# Substitutions in a minibinder against the flavin reductase RutF

The target was RutF, an NADH-FMN oxidoreductase of the flavin reductase (DIM6/NTAB) family from Actinomycetes.

Target sequence: MAERFRAAFRNHPAGVAVVTADDGTGPAGLTATSVVSVSAEPALLAFSVSARSSAAPCLTRAGSVVVHLLGAGGLDLARRFATGGIDRFAAPVRWTRLPTGEPLLFGVDSWLRGPVADRVAAGDATVVIVRVEQVGLGVRTGPPLVYRDRSWYALGDAAALT

Starting binder sequence: SKKRKRRKRYQRINVEASNEFNEAMQELLKEGEPEKLNEKFIKEFIERYIKAEGLEGEEDLEELKEEMFKFMKTMRDVALDNYYRQ

Folding the sequences together gives this model.
Amino acid sequence: MAERFRAAFRNHPAGVAVVTADDGTGPAGLTATSVVSVSAEPALLAFSVSARSSAAPCLTRAGSVVVHLLGAGGLDLARRFATGGIDRFAAPVRWTRLPTGEPLLFGVDSWLRGPVADRVAAGDATVVIVRVEQVGLGVRTGPPLVYRDRSWYALGDAAALT
Amino acid sequence: SKKRKRRKRYQRINVEASNEFNEAMQELLKEGEPEKLNEKFIKEFIERYIKAEGLEGEEDLEELKEEMFKFMKTMRDVALDNYYRQ
Repeated sequence: MAERFRAAFRNHPAGVAVVTADDGTGPAGLTATSVVSVSAEPALLAFSVSARSSAAPCLTRAGSVVVHLLGAGGLDLARRFATGGIDRFAAPVRWTRLPTGEPLLFGVDSWLRGPVADRVAAGDATVVIVRVEQVGLGVRTGPPLVYRDRSWYALGDAAALT
Repeated sequence: SKKRKRRKRYQRINVEASNEFNEAMQELLKEGEPEKLNEKFIKEFIERYIKAEGLEGEEDLEELKEEMFKFMKTMRDVALDNYYRQ
């Protein structure tokens, strides 16, 4: 079943985000292709965290998170936060802390910050619901970054069907 | 309990103010005027917001302004970095 499930999703395109948090033990973050807009009023988003992720201990405990939505200029961030066995926050990654404690990454198209509203155990993952309180809209770093079939794409205007 | 309720209200005010600040900041960036996003701009935005929302009488007004400034400065720093990387 698991191989059939992964095979079915392999060609399904996903937007790319990096989720960051700090539960008091230091900055943590991971690349997520599961971020979904749930509701506009109240503003809610969701994403899933695999128990296998090195960021899972922090993300399952942190009271609040930042979700960074990436354009193509964020490809290096997307790769870095998907790589295990490294200090994801070491130079040359540029980041700061919000006054509320969450790591905030530079070089992203936009970011959303808020407290975790709920967590739901879901097999080998946790679904995290975030009540969005702050939104930083930035200058786009390029076309949208898309993940599909183990590859990264920039969704340029030439791909538009209208 | 009064202090706790006031802190929660200030958090909501800060949230709303930071979102409006982002809109003002993006308008300046669209107009190609990133040099105007200095600390003076942030402080002037906060003063206008305080006046517009009728917050001049708040008991901990200076604390509220300081928290607003910290958040807005962080937002500005990230936005300017993104702007100049284009």

All structures were modelled, so every effect on binding is a prediction, not a measurement.

## The far end of helix 3

The first variant, D81Y, left computed binding about the same. In the binder's helix 3, Asp81 had formed a salt bridge with target Arg94 and rested against Phe106. Tyrosine instead lay against target Arg94, Phe106 and Gly107, while binder Arg85 lost its contact with the similarly charged Arg94. Broader packing and less repulsion may have balanced the missing salt bridge. The starting design remained the current lead.

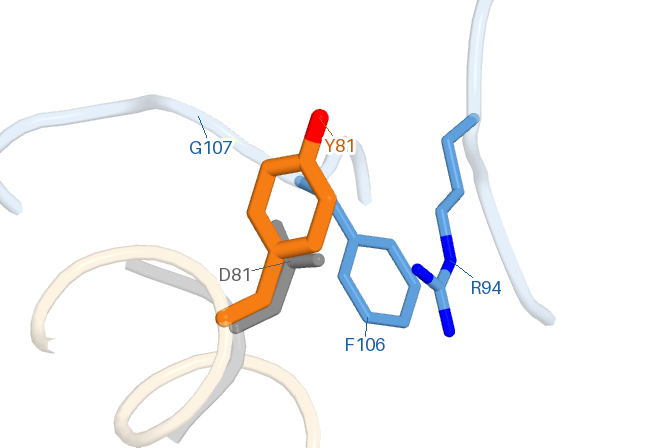
D81Y, with the old side chain in gray, the new one in orange, and target Arg94, Phe106 and Gly107 in blue. Dashes in these pictures mark polar contacts in a single prediction; the text follows the consensus of the predictions, so the two can differ.

L29I+N82L was predicted to weaken binding and was set aside. Binder Asn82 had hydrogen-bonded to the backbone of target Val108, whereas leucine, whose side chain cannot make such bonds, leaned on target Gly107, Gly138 and Val139. In helix 1, Leu29 had no stable partner, and isoleucine only grazed target Val139. The lost bond was a plausible cause, although the substitutions were not tested separately.

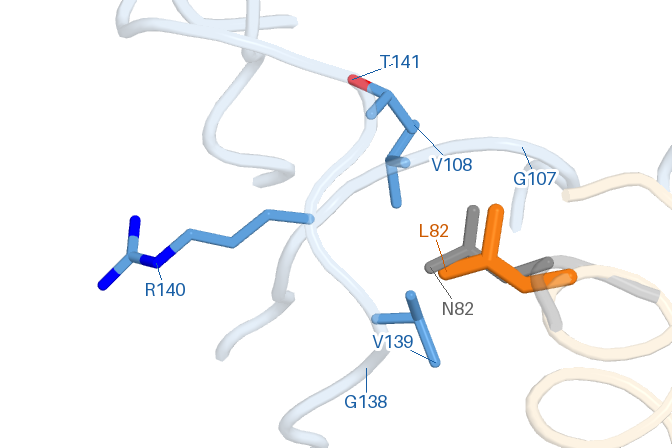
N82L beside target Gly107, Val108, Gly138 and Val139.

## The helices along the target's strands

With N19M+M75V, computed binding went down sharply. In the current lead, Asn19 of helix 1 hydrogen-bonded to the backbone of target strand residues Glu133 and Val135, and Met75 of helix 3 lay against target Trp111. The variant could not be placed reliably on the target, so its contacts were unknown. Removing the amide at position 19, shortening the side chain at 75, or both could have been responsible.

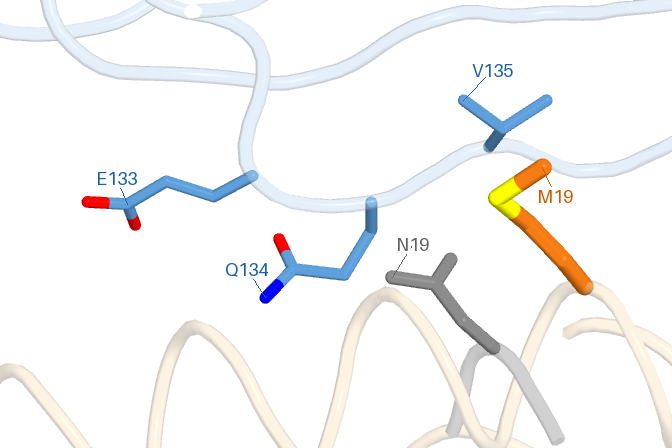
N19M beside target Glu133, Gln134 and Val135.

N19R made the design far less likely to bind, by the model. Again, no dependable bound arrangement emerged. Asparagine's short amide can both donate and accept hydrogen bonds, which suits an exposed strand backbone. Arginine's much longer side chain only donates, and probably could not reproduce the pairing with target Glu133 and Val135.

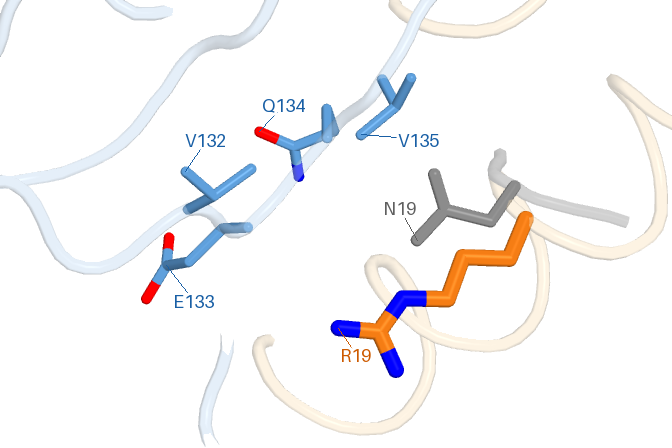
N19R with target residues Val132 to Val135.

V78I was predicted to weaken binding greatly. Binder Val78 had sat against target Leu104 and Phe106, but the isoleucine variant's position on the target was uncertain. Because isoleucine keeps valine's hydrophobic, branched character and adds just one carbon, the result suggested that this site had little spare room.

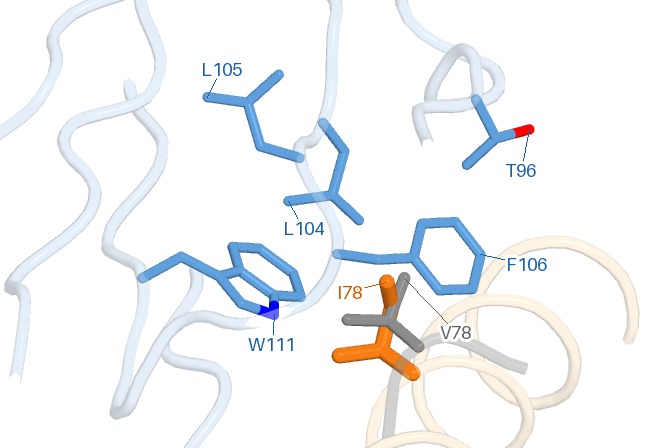
V78I among target Thr96, Leu104, Phe106 and Trp111.

With N22D, computed binding went up by a large margin, and the variant became the current lead. Binder Asn22 had rested on target Gly136. Aspartate kept that contact and added a hydrogen bond to the backbone of target Leu137, where the strand gives way to a loop. A carboxylate is a strong acceptor for a backbone NH, so it may have secured helix 1 without adding bulk.

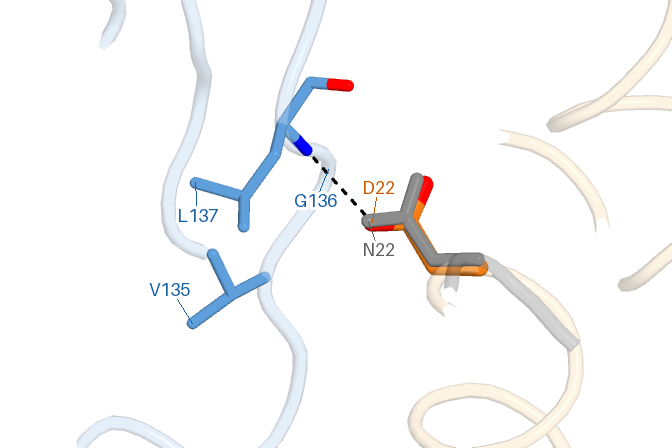
N22D beside target Val135, Gly136 and Leu137.

F71M made no appreciable difference to computed binding, and the current lead was retained. Binder Phe71 had touched target Leu98, Pro99 and Gln134, and methionine gave up the Leu98 contact. Elsewhere, binder Thr74 reached target Pro99, while binder Tyr83 lost target Val139. A flexible hydrophobic chain appeared to be an adequate replacement for the ring in this background.

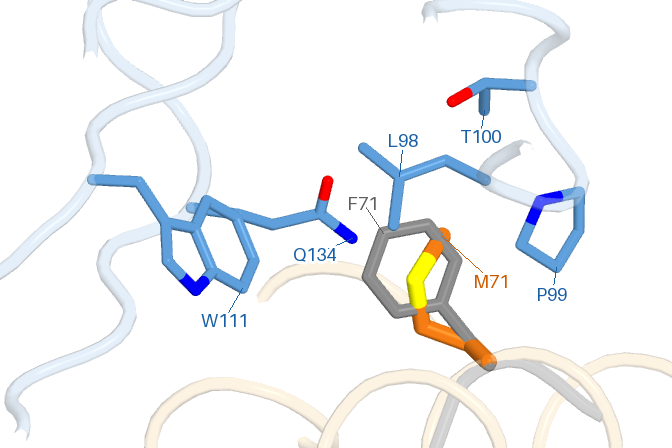
F71M with target Leu98, Pro99, Trp111 and Gln134.

By the model, V15S+N19M was much less likely to bind than the current lead. Binder Val15 had covered target Glu133 and Gln134, whereas serine touched only Glu133 and hydrogen-bonded to its backbone. Met19 lost the backbone bonds of Asn19 and found no lasting contact in their place. Binder Ser18 also lost its bond to target Gln134, and binder Asp22 its packing on target Gly136. This pattern suggested a loosening of helix 1, without isolating either substitution as the cause.

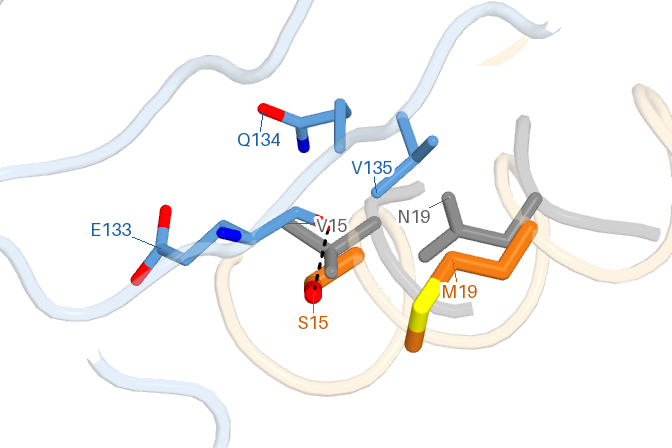
V15S+N19M along target Glu133, Gln134 and Val135.

N19Y+Q86H sent computed binding steeply down. At the binder's terminus, histidine touched target Val139 and Thr141 just as Gln86 had. Tyr19 lay on target Glu133 and Gln134 and bonded to the backbone of Val132 and Glu133, but no longer to Val135. Binder Val15 and Ser18 lost their contacts with target Gln134, and Asp22 its contact with target Gly136. The bulky ring may have displaced its neighbours, though a contribution from Q86H could not be excluded.

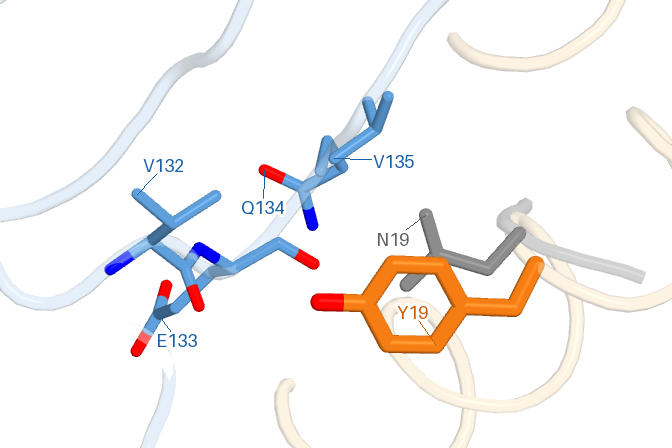
N19Y with target residues Val132 to Val135.

## Around target Leu98 and Pro99

K70V was predicted to weaken binding and was not kept. Both lysine and valine at this helix 3 position only brushed target Pro99, so the direct contacts did not explain the result. Farther along, binder Thr74 lost target Leu98, and binder Asn82 exchanged a backbone bond to target Gly107 for one to Val139, perhaps reflecting a shift of the helix.

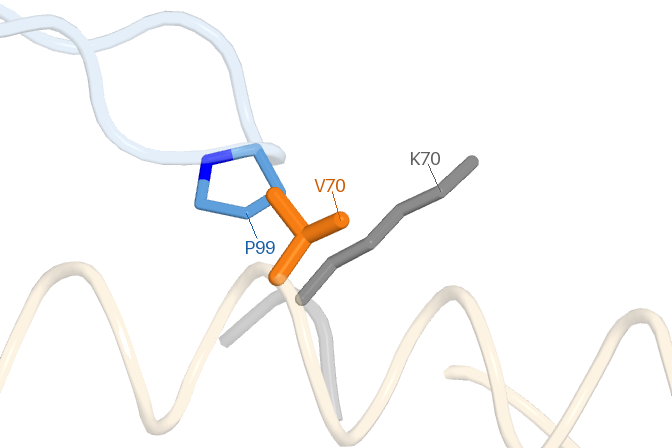
K70V near target Pro99.

E67Y+T74A was predicted to strengthen binding, and both substitutions joined N22D in the current lead. Binder Glu67 had made no persistent contact, whereas tyrosine settled on target Pro99. Binder Thr74 had pressed against target Leu98, while alanine only skimmed Thr96, Leu98 and Leu104. New contacts also linked binder Gln11 to target Thr100 and Gln134, and binder Asp77 to target Phe106, although some others lapsed, including binder Val15 on target Gln134. Aromatic rings pack well on proline, and alanine is small and favors helices, so either substitution could have helped.

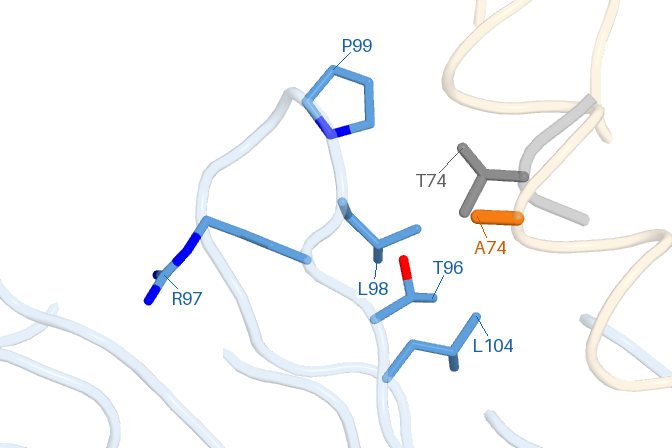
T74A beside target Thr96, Leu98 and Leu104.

## Helix 3 across target Phe106 and Trp111

When D81Y was tried in this new background, computed binding went up, and the substitution was carried forward. As before, tyrosine traded the salt bridge for packing against target Arg94, Phe106 and Gly107, and binder Arg85 no longer sat near the like charge of Arg94. This time binder Val15 also regained target Gln134. The local contacts did not reveal why a previously neutral substitution now helped, but the intervening substitutions may have changed how the binder was seated.

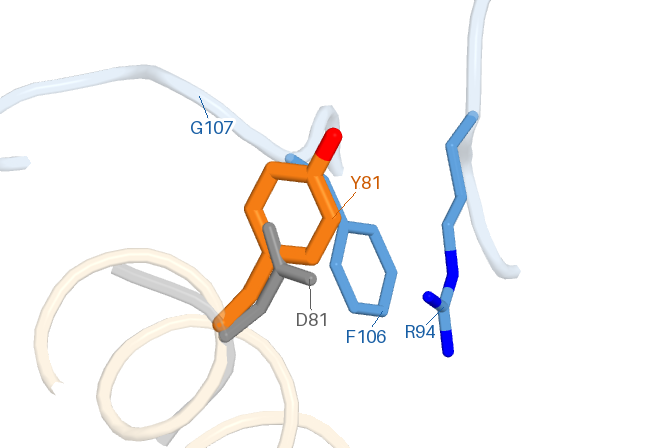
D81Y with target Arg94, Phe106 and Gly107.

N82Y+R85Y left the design far less likely to bind, by the model. Binder Asn82 had hydrogen-bonded to the backbone of target Val108 and Val139, bridging separate loops, but tyrosine retained only the packing on Val139. Binder Arg85 had lightly touched target Gly73 and Gly107, and its replacement lay on Arg94. That gain apparently could not offset the broken bridge and losses elsewhere, including binder Phe71 on target Trp111.

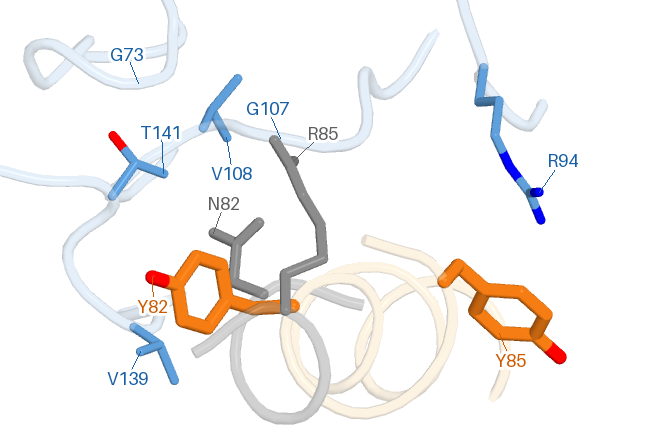
N82Y+R85Y among target Gly73, Arg94, Val108 and Val139.

N82Y alone also lowered computed binding, though less severely. Tyrosine bonded to the backbone of target Gly73 and touched Gly107 and Thr141, abandoning Val108 and Val139. As the earlier leucine variant had hinted, a compact polar side chain seemed to fit best between these loops. The comparison also implied that R85Y had added to the cost in the preceding variant.

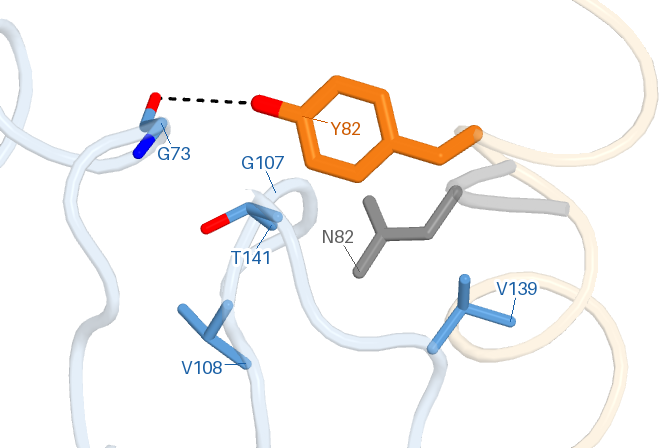
N82Y among target Gly73, Gly107, Val108, Val139 and Thr141.

For D22N+Y81N, computed binding fell far below that of the current lead. Asn22 lost aspartate's bond to the backbone of target Leu137 and made only glancing contact there. Asn81 hydrogen-bonded to target Arg94 and still touched Phe106, but lacked tyrosine's packing on Arg94 and Gly107. Each substitution removed a residue that had earlier helped on its own, so both probably contributed.

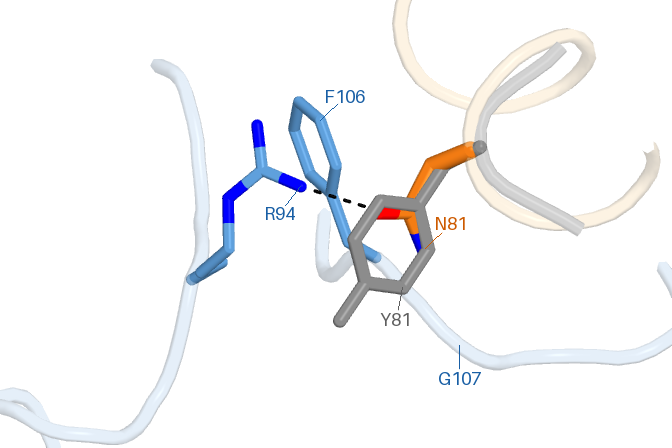
Y81N with target Arg94, Phe106 and Gly107.

F71M, repeated on the current lead, was predicted to weaken binding. Binder Phe71 now reached target Trp111 as well as Leu98, Pro99 and Gln134. Methionine kept all but Trp111, and binder Gln11 lost its hydrogen bond to target Gln134. The aromatic contact had been absent when F71M was neutral, which may explain why the ring now mattered.

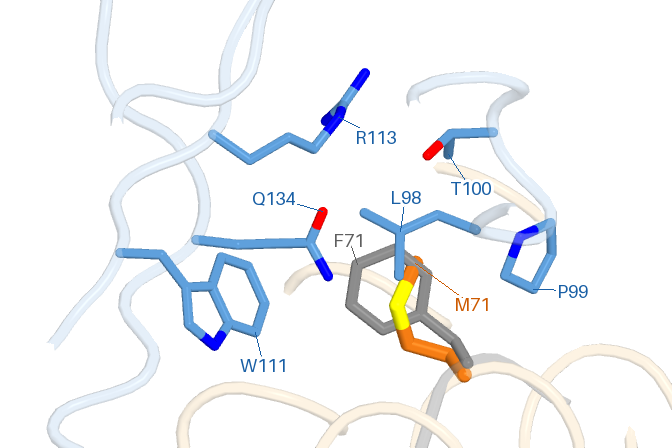
F71M among target Leu98, Pro99, Trp111 and Gln134.

## The interface as a whole

The best design overall carried N22D+E67Y+T74A+D81Y. By the model, it was far more likely to bind than the starting design, and its interface was predicted with confidence.

Final binder sequence: SKKRKRRKRYQRINVEASNEFDEAMQELLKEGEPEKLNEKFIKEFIERYIKAEGLEGEEDLEELKEYMFKFMKAMRDVALYNYYRQ

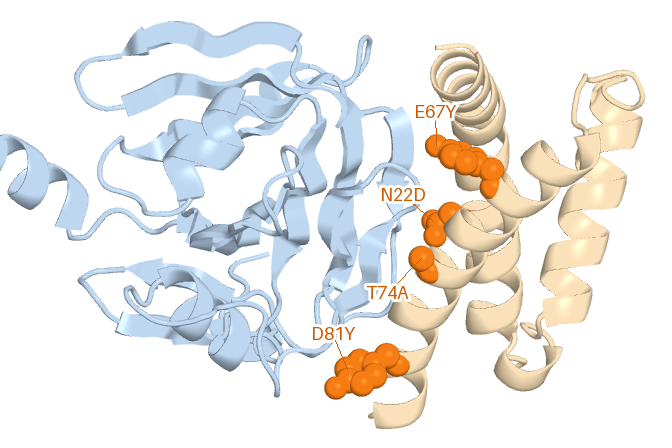
The final complex, with the target in pale blue, the binder in pale orange, and side chains that differ from the start as orange spheres.

The predictions favored a binder that met the target's exposed backbone with short polar side chains: Asn19 against target Glu133 and Val135, Asp22 against target Leu137, and Asn82 between target Val108 and Val139. Along helix 3 they favored closely fitted hydrophobic and aromatic residues: Phe71 against target Leu98, Pro99 and Trp111, Val78 on target Leu104 and Phe106, and Tyr81 across target Arg94 and Phe106. The advantage of the rings at 71 and 81 appeared only in later backgrounds. Tyr67 on target Pro99 and the small Ala74 were favored as a pair, while binder Val15 and Met75 supplied packing whose value was never tested alone.

The predictions argued against longer or bulkier residues at binder positions 19 and 82, even those that found new hydrogen bonds. They also disfavored isoleucine at 78, valine at 70 and a neutral amide in place of the carboxylate at 22.